# Minibinder design against bacterial 3-hydroxyacyl-ACP dehydratase

The starting design was a 79-residue minibinder modelled against bacterial 3-hydroxyacyl-ACP dehydratase, with its first strand along the edge of a target sheet and a loop and helix covering the neighbouring surface. All structures and binding effects described here were computed, not measured in a laboratory.

Target sequence: MSVAIEALIPHRPPMRWIDSLIDCTDTTATATAFFDAEHFAVANGVVSETALVECVAQTVAAALGQRARTRGHSGNAGIGNTGMLAAVSNFQIHSPVPAGKPLRIDVREVKRLGPMLMVTGTVSCDGELIASGELTLYA

Starting binder sequence: MPLYTLRIKPVYDPDILDNPYNEVPALMAAVPVGRGNDEEVLEEAVEAVKEVAREAKAEGKTPVEIAMAVNKFVKERLQ

Predicted starting complex, target first:
Amino acid sequence: MSVAIEALIPHRPPMRWIDSLIDCTDTTATATAFFDAEHFAVANGVVSETALVECVAQTVAAALGQRARTRGHSGNAGIGNTGMLAAVSNFQIHSPVPAGKPLRIDVREVKRLGPMLMVTGTVSCDGELIASGELTLYA
Amino acid sequence: MPLYTLRIKPVYDPDILDNPYNEVPALMAAVPVGRGNDEEVLEEAVEAVKEVAREAKAEGKTPVEIAMAVNKFVKERLQ
Repeated sequence: MSVAIEALIPHRPPMRWIDSLIDCTDTTATATAFFDAEHFAVANGVVSETALVECVAQTVAAALGQRARTRGHSGNAGIGNTGMLAAVSNFQIHSPVPAGKPLRIDVREVKRLGPMLMVTGTVSCDGELIASGELTLYA
Repeated sequence: MPLYTLRIKPVYDPDILDNPYNEVPALMAAVPVGRGNDEEVLEEAVEAVKEVAREAKAEGKTPVEIAMAVNKFVKERLQ
């Protein structure tokens, strides 16, 4: 998968926090992210917890955009269709997230009820689990 | 076993930012579970985030700058 993220989601620097969508199925997706030490979401060399939540949300949005492009949709129906993060549940931090290391974000669709999409997400670094949680988004 | 669990609530106020706004990360309040994690503590955090965002908007900050200010505030509050 090598489509530029900017074609999949409306976020732009400094607010686009995922770098690429490296895998996408009908119900799962994987993205990469990287925060250098000067990023505003970094304090004392550690990426903020809410930035990790946003990485998961942007990965879901990118996946929806990629799936819409694959089905031949155009316009905003495929980009930014998840316009609202409605809820976050059970967001667990397993270790501090160091700036300066590549992150992997994995999401999986759990349930879809009309415009409401429920997903699980994980963030990992060097193969170790960093954070996990459940997100609910409205499209 | 996690090191800790957070209670996180997205913060939306149309007088600050439009609800369908998707170019800026969601504004979020966050509090640790087990450190006064009743509903009142989370709602106090939500109101604090709104106050920071309203102040930034009143100063003429852009949506990007509002999101940056809230992110910094929440990081500092969690530390």

Binder L3, Y4 and L6 made backbone hydrogen bonds with target I93 and F91, and binder I8 rested on target V88 and F91. Binder P25, A26 and M28 gathered around target E54. The binder's second helix laid V64, M68, N71 and K75 across a patch that included target P14, M15, F40 and A43.

Trial 1. In silico, the E23→P variant's affinity was on par with the starting design's. In the binder loop, glutamate had only grazed target H11 and M15, whereas proline packed against target P10 and H11. The added contact brought no clear benefit, and the change was not kept.

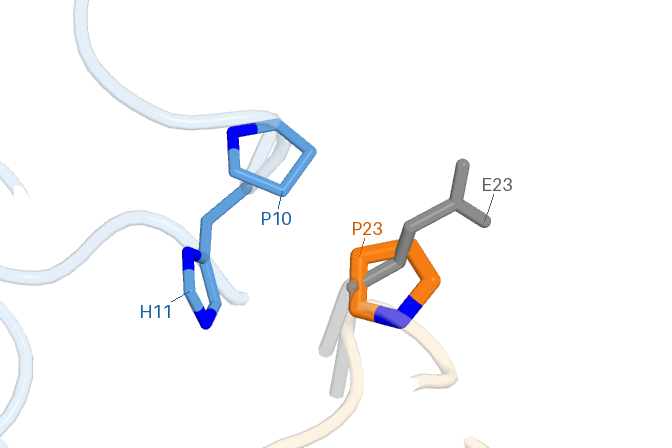
Binder E23→P beside target P10 and H11, with the old side chain gray, the new one orange and target residues blue. Dashes in these pictures mark polar contacts in a single prediction; a bond that most other predictions lack is treated as absent in the text.

Trial 2. For the P2→Y/V64→W variant, predicted affinity fell relative to the starting design. Near the binder's N-terminus, tyrosine gave up proline's packing on target Q92 and H94. On the helix, tryptophan kept target P14 and M15 and also reached F40. Either the lost packing or the added bulk may have been the cost.

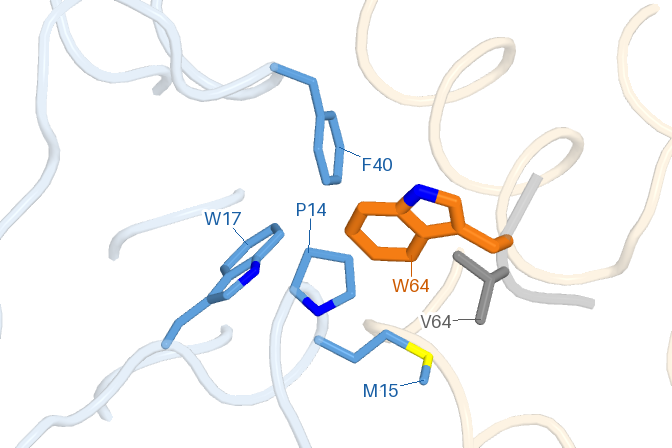
Binder V64→W with target P14, M15, W17 and F40.

Trial 3. For this binder, Y4→G/N22→F/M68→L was predicted to hinder binding severely. The variant could not be placed reliably, so its contacts were unknown. Glycine removed a side chain that had hydrogen-bonded to target E49 and packed on I93, and glycine also tends to loosen strand pairing. That was a plausible cause, although the other changes could have contributed.

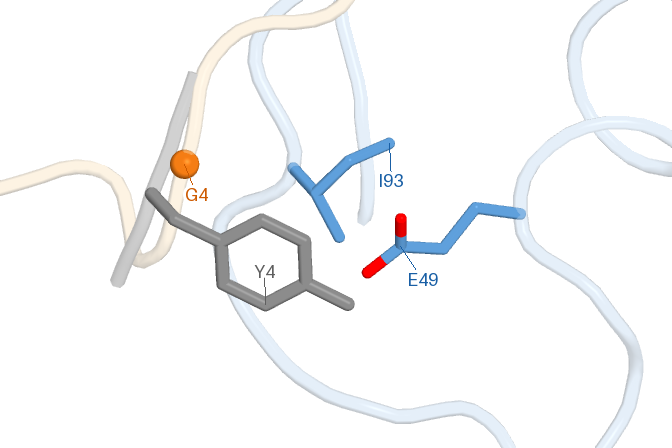
Binder Y4→G with target E49 and I93.

Trial 4. With I8→W, the binder's engagement with the target was expected to be greatly impaired. No dependable binding arrangement emerged. Isoleucine, a branched residue well suited to strands, had fitted against target V88 and F91. This lone change suggested that the spot could not accommodate a large ring.

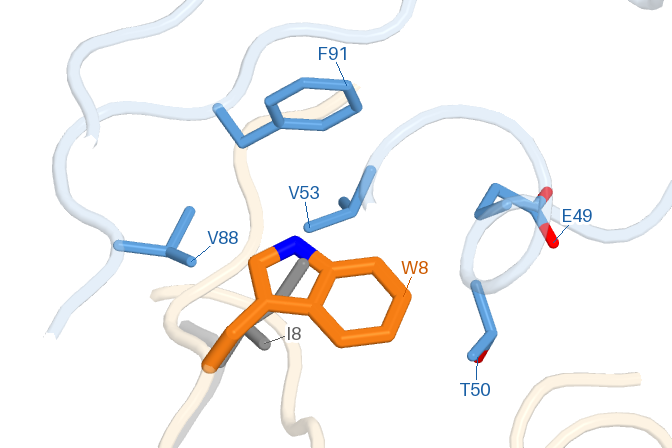
Binder I8→W with target E49, T50, V53, V88 and F91.

Trial 5. Introducing T5→L/P25→I/N71→Y decreased the binder's predicted affinity. Binder position 5 moved from target N90 to Q92, and isoleucine lost the loop proline's hold on target M15, W17 and E54. Tyrosine reached target W17 and hydrogen-bonded to the A41 backbone instead of T50. The whole binder shifted, and its I8 left target F91, so the new contacts apparently came at the expense of existing ones.

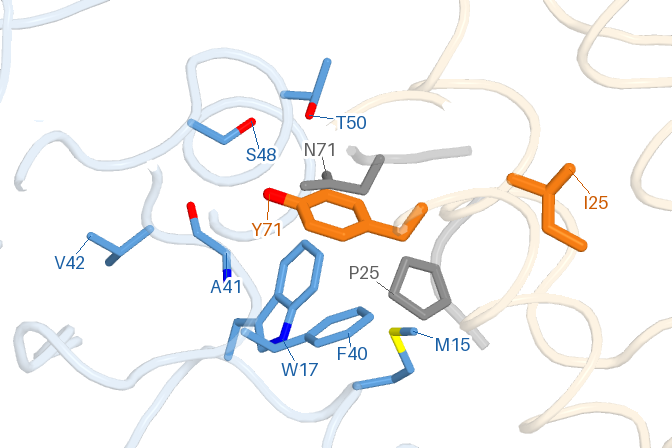
Binder N71→Y and P25→I with target M15, W17, F40, A41 and T50.

Trial 6. Y4→L/L6→N/P25→K, compared with the starting design, produced much looser predicted binding. The model gave no trustworthy placement. The changes removed the tyrosine hydroxyl near target E49, made a hydrophobic strand residue polar, and put a charge where proline had met target M15 and W17. Any of these might have mattered.

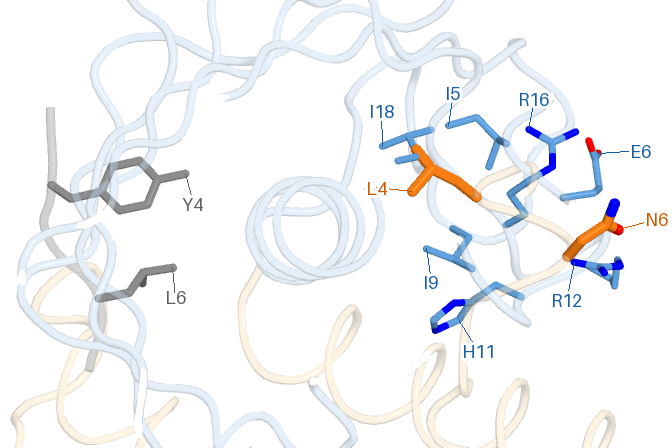
Binder Y4→L and L6→N, with the variant laid onto the earlier design's pose and target I5, E6, I9, H11 and R12 drawn.

Trial 7. In silico, the K75→R variant's affinity improved over the starting design. Like lysine, this helix arginine packed on target A43 and S48, but it also hydrogen-bonded to the backbone of target F40. Its guanidinium group offers several donors to an exposed carbonyl, which probably explained the gain. This became the best design so far.

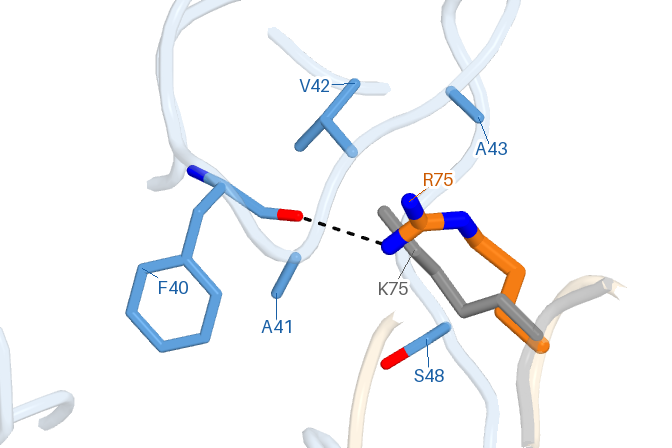
Binder K75→R with target F40, A41, V42, A43 and S48.

Trial 8. For the A26→V/A67→T/N71→L variant, predicted affinity rose relative to the best design so far. Leucine gave up asparagine's hydrogen bond, by then to target S48, but added target W17 to its packing on F40 and A41. Threonine settled onto target M15, which alanine had only brushed. Valine stayed on target L85, and its backbone regained a hydrogen bond to target E54 seen at the start. Fuller coverage of nonpolar surface was a likely reason, though no single change could be credited. All three were carried forward.

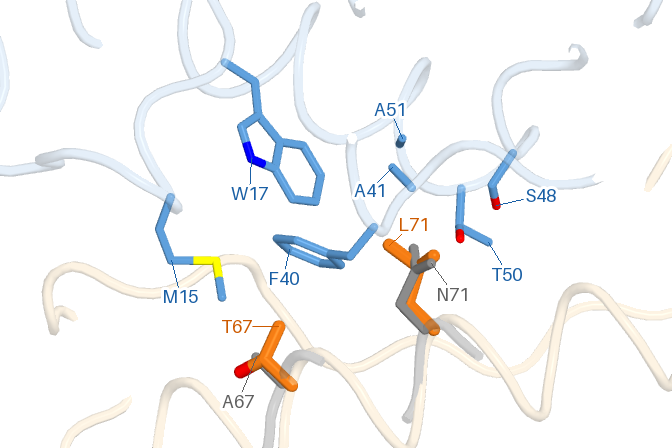
Binder N71→L and A67→T with target M15, W17, F40, A41 and S48.

Trial 9. For this binder, M28→V/L71→W was predicted to hinder binding. On the second strand, the shorter valine kept target T50 but no longer reached V53 or E54. Tryptophan left target A41 and S48 and extended toward T50, A51 and E54, while binder V26 lost its hydrogen bond to E54. The pair seemed to disturb the fit along the target helix.

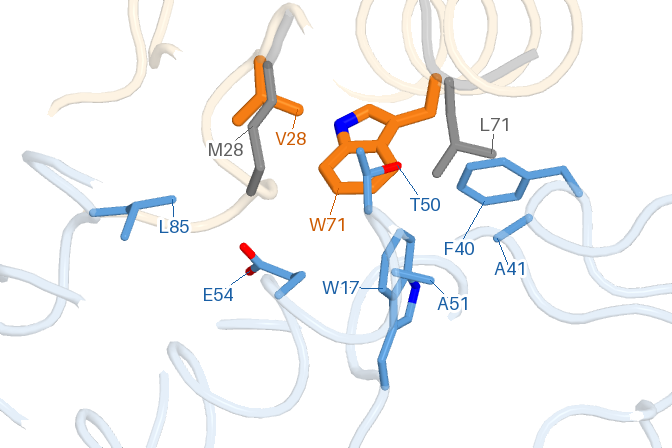
Binder L71→W and M28→V with target W17, F40, T50, A51 and E54.

Trial 10. With M1→G/V24→L, engagement with the target was expected to be enhanced. Both positions remained marginal, the first near target H94 and the second near target H11, M15 and now E54, so their own contacts explained little. Elsewhere, binder N22 gained a hydrogen bond to target N81 and binder R75 packed on target V42 and S48, hinting at an indirect effect. Both changes joined the best design so far.

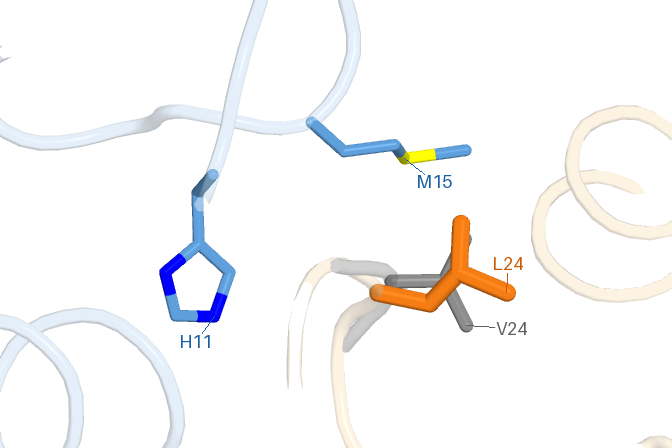
Binder V24→L with target H11 and M15.

Trial 11. Introducing E23→D/A30→E/L78→F decreased predicted affinity. The new glutamate on the second strand lay close to target E49, where like charges probably repelled. Aspartate still packed on target P10, but neighbouring binder N22 lost its backbone hydrogen bond to target H11. Phenylalanine found no lasting contact.

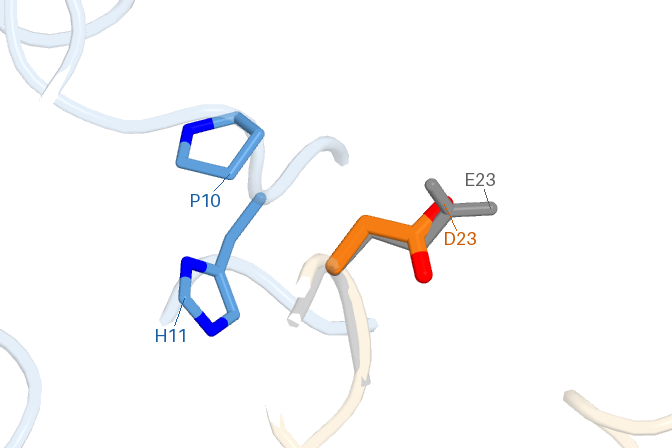
Binder E23→D with target P10 and H11.

Trial 12. E23→P/L24→Q/Q79→W, compared with the best design so far, produced much looser predicted binding. Proline added packing on target H11, while glutamine and the terminal tryptophan only skimmed the target. Binder N22 lost its hydrogen bonds to target H11 and N81. Proline had been neutral alone in trial 1, so the other changes or the altered background may have been responsible.

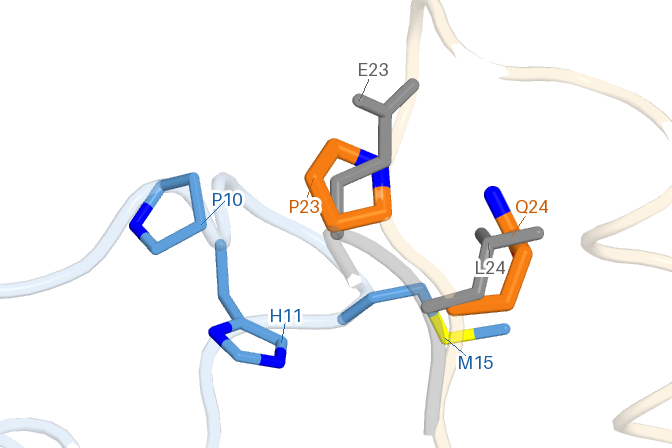
Binder E23→P and L24→Q with target P10, H11 and M15.

Trial 13. In silico, the T5→N/E23→P/A30→V variant's affinity declined sharply relative to the best design so far. Asparagine lost threonine's packing on target N90, proline stayed on target P10, and valine remained at the fringe of target T50. Binder N22 again lost its bonds to target H11 and N81, suggesting that proline suited this loop less well than it had the starting one.

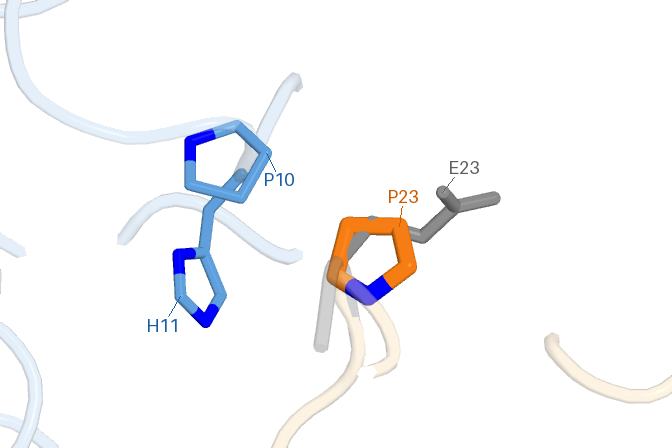
Binder E23→P with target P10 and H11.

Trial 14. For the T5→Y/L24→Q/M68→F variant, predicted affinity fell. Phenylalanine covered the same target residues as methionine (P14, M15 and F40), glutamine stayed peripheral, and tyrosine moved from target N90 to Q92. The contacts did not clearly account for the decline, although every replacement of binder T5 had left target N90.

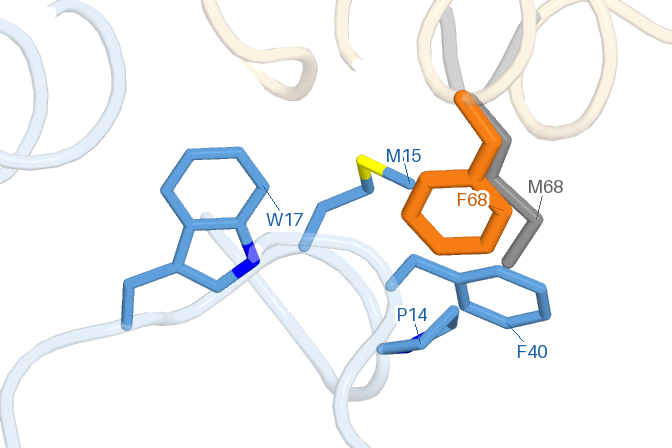
Binder M68→F with target P14, M15, W17 and F40.

Trial 15. For this binder, I8→E/V64→L/L71→Q was predicted to hinder binding severely. Glutamate lost target F91 and placed a charge against nonpolar target V53 and V88, probably a costly burial. Glutamine traded packing on target A41 for a hydrogen bond to T50, while leucine kept valine's partners. Binder V26 also came away from target E54 and L85.

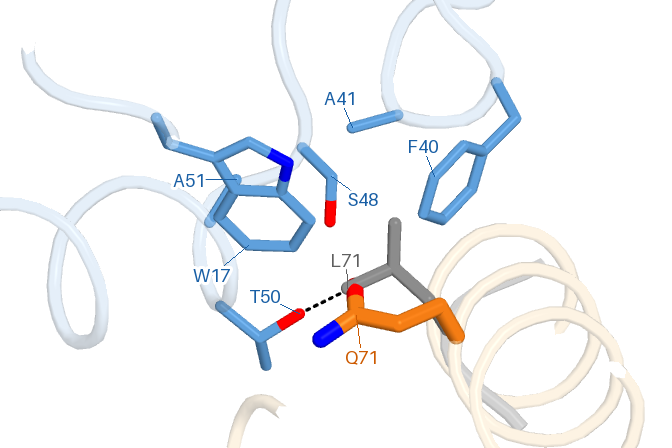
Binder L71→Q with target W17, F40, A41, S48 and T50.

Trial 16. With P10→L/P25→E/Q79→S in the binder, engagement with the target was expected to be impaired. Leucine added target A86 to its contact with L85, and serine had no stable partner. Glutamate lost proline's packing on target M15, W17 and E54, a largely nonpolar and partly acidic spot unlikely to welcome a carboxylate. A new salt bridge from binder R75 to target E49 evidently did not compensate.

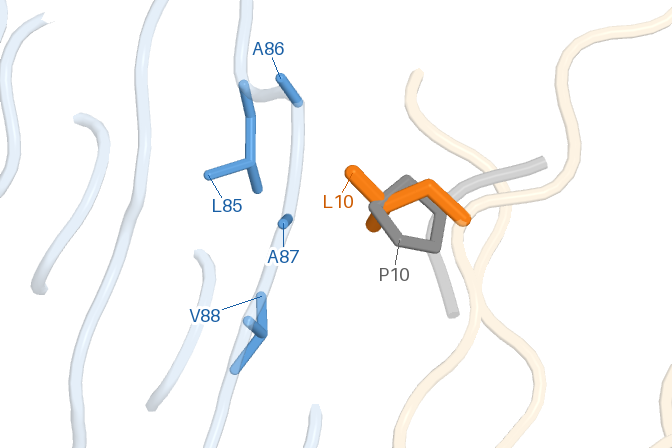
Binder P10→L with target L85, A86, A87 and V88.

Trial 17. Introducing L6→F decreased predicted affinity. Phenylalanine kept the packing on target E49 and the backbone bond to F91, and added target I93. Farther away, binder N22 and V26 lost their hydrogen bonds to target N81 and E54. The larger ring may have nudged the binder out of its best fit.

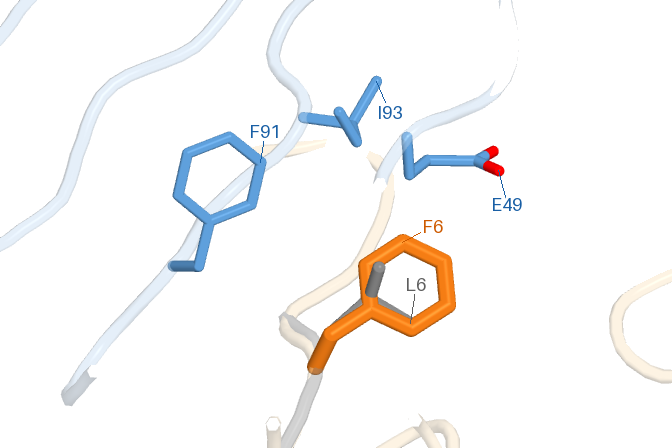
Binder L6→F with target E49, F91 and I93.

Trial 18. L3→M/V64→T, compared with the best design so far, produced roughly equivalent predicted binding. Methionine preserved the backbone bond to target I93 and the packing on H94 and S95, and also reached P96. Threonine, shaped much like valine, stayed on target P14 and M15. Neither change was kept.

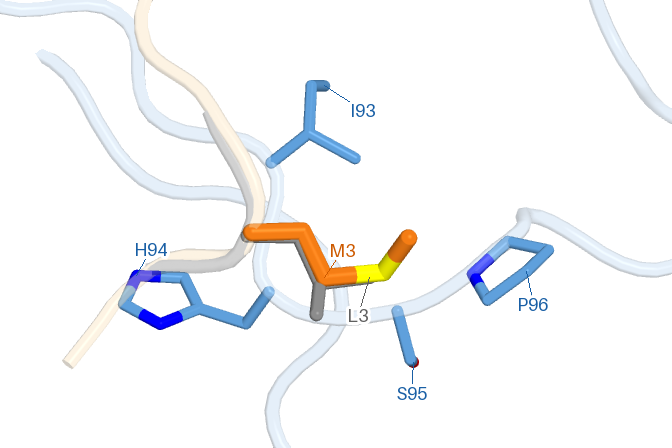
Binder L3→M with target I93, H94, S95 and P96.

Trial 19. In silico, the M68→V variant's affinity was on par with the best design so far. The shorter helix side chain retained target F40 but lost P14 and M15. Binder V64 also covered those residues, which may have made the loss tolerable. Methionine was retained.

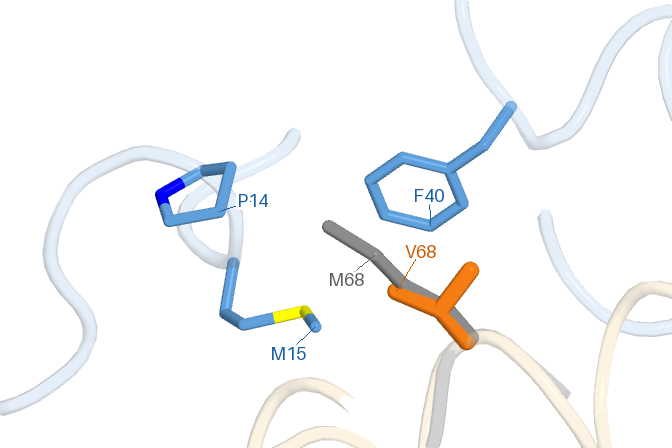
Binder M68→V with target P14, M15 and F40.

The best design overall came from trial 10 and carried M1→G/V24→L/A26→V/A67→T/N71→L/K75→R. It was predicted to bind far better than the starting design, with a confidently modelled interface.

Final binder sequence: GPLYTLRIKPVYDPDILDNPYNELPVLMAAVPVGRGNDEEVLEEAVEAVKEVAREAKAEGKTPVEITMAVLKFVRERLQ

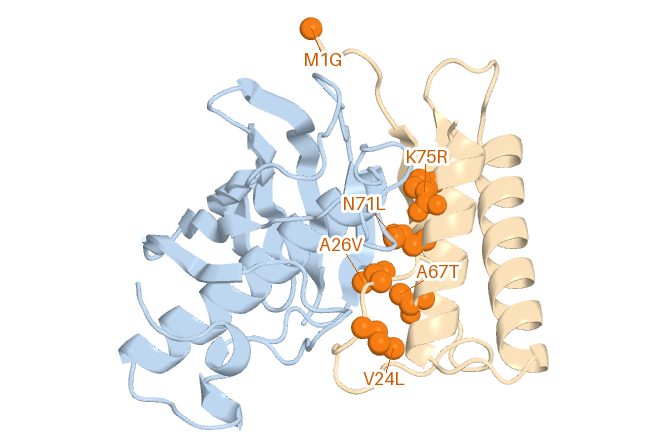
The final complex, with the target pale blue, the binder pale orange and side chains that differ from the start as orange spheres.

Along the target's sheet edge, the predictions favored backbone pairing with F91 and I93, supported by binder Y4, T5, L6 and I8. Single changes argued for mid-sized aliphatic residues over aromatic ones at binder positions 6 and 8. In the binder loop, they favored P25 against target M15 and W17, V26 and M28 beside target E54, and N22 hydrogen-bonded to target H11 and N81. On the binder helix, they favored T67 and L71 over target M15, W17 and F40, and arginine at position 75 to reach the F40 backbone. Binder positions 3, 64 and 68 tolerated modest changes.

The predictions disfavored an acid near target E49, a charge against target V88, large rings at binder position 71, and replacing binder Y4 or P25, although that evidence came from combined changes. Extra contact from a larger side chain was often a poor trade when hydrogen bonds elsewhere were lost.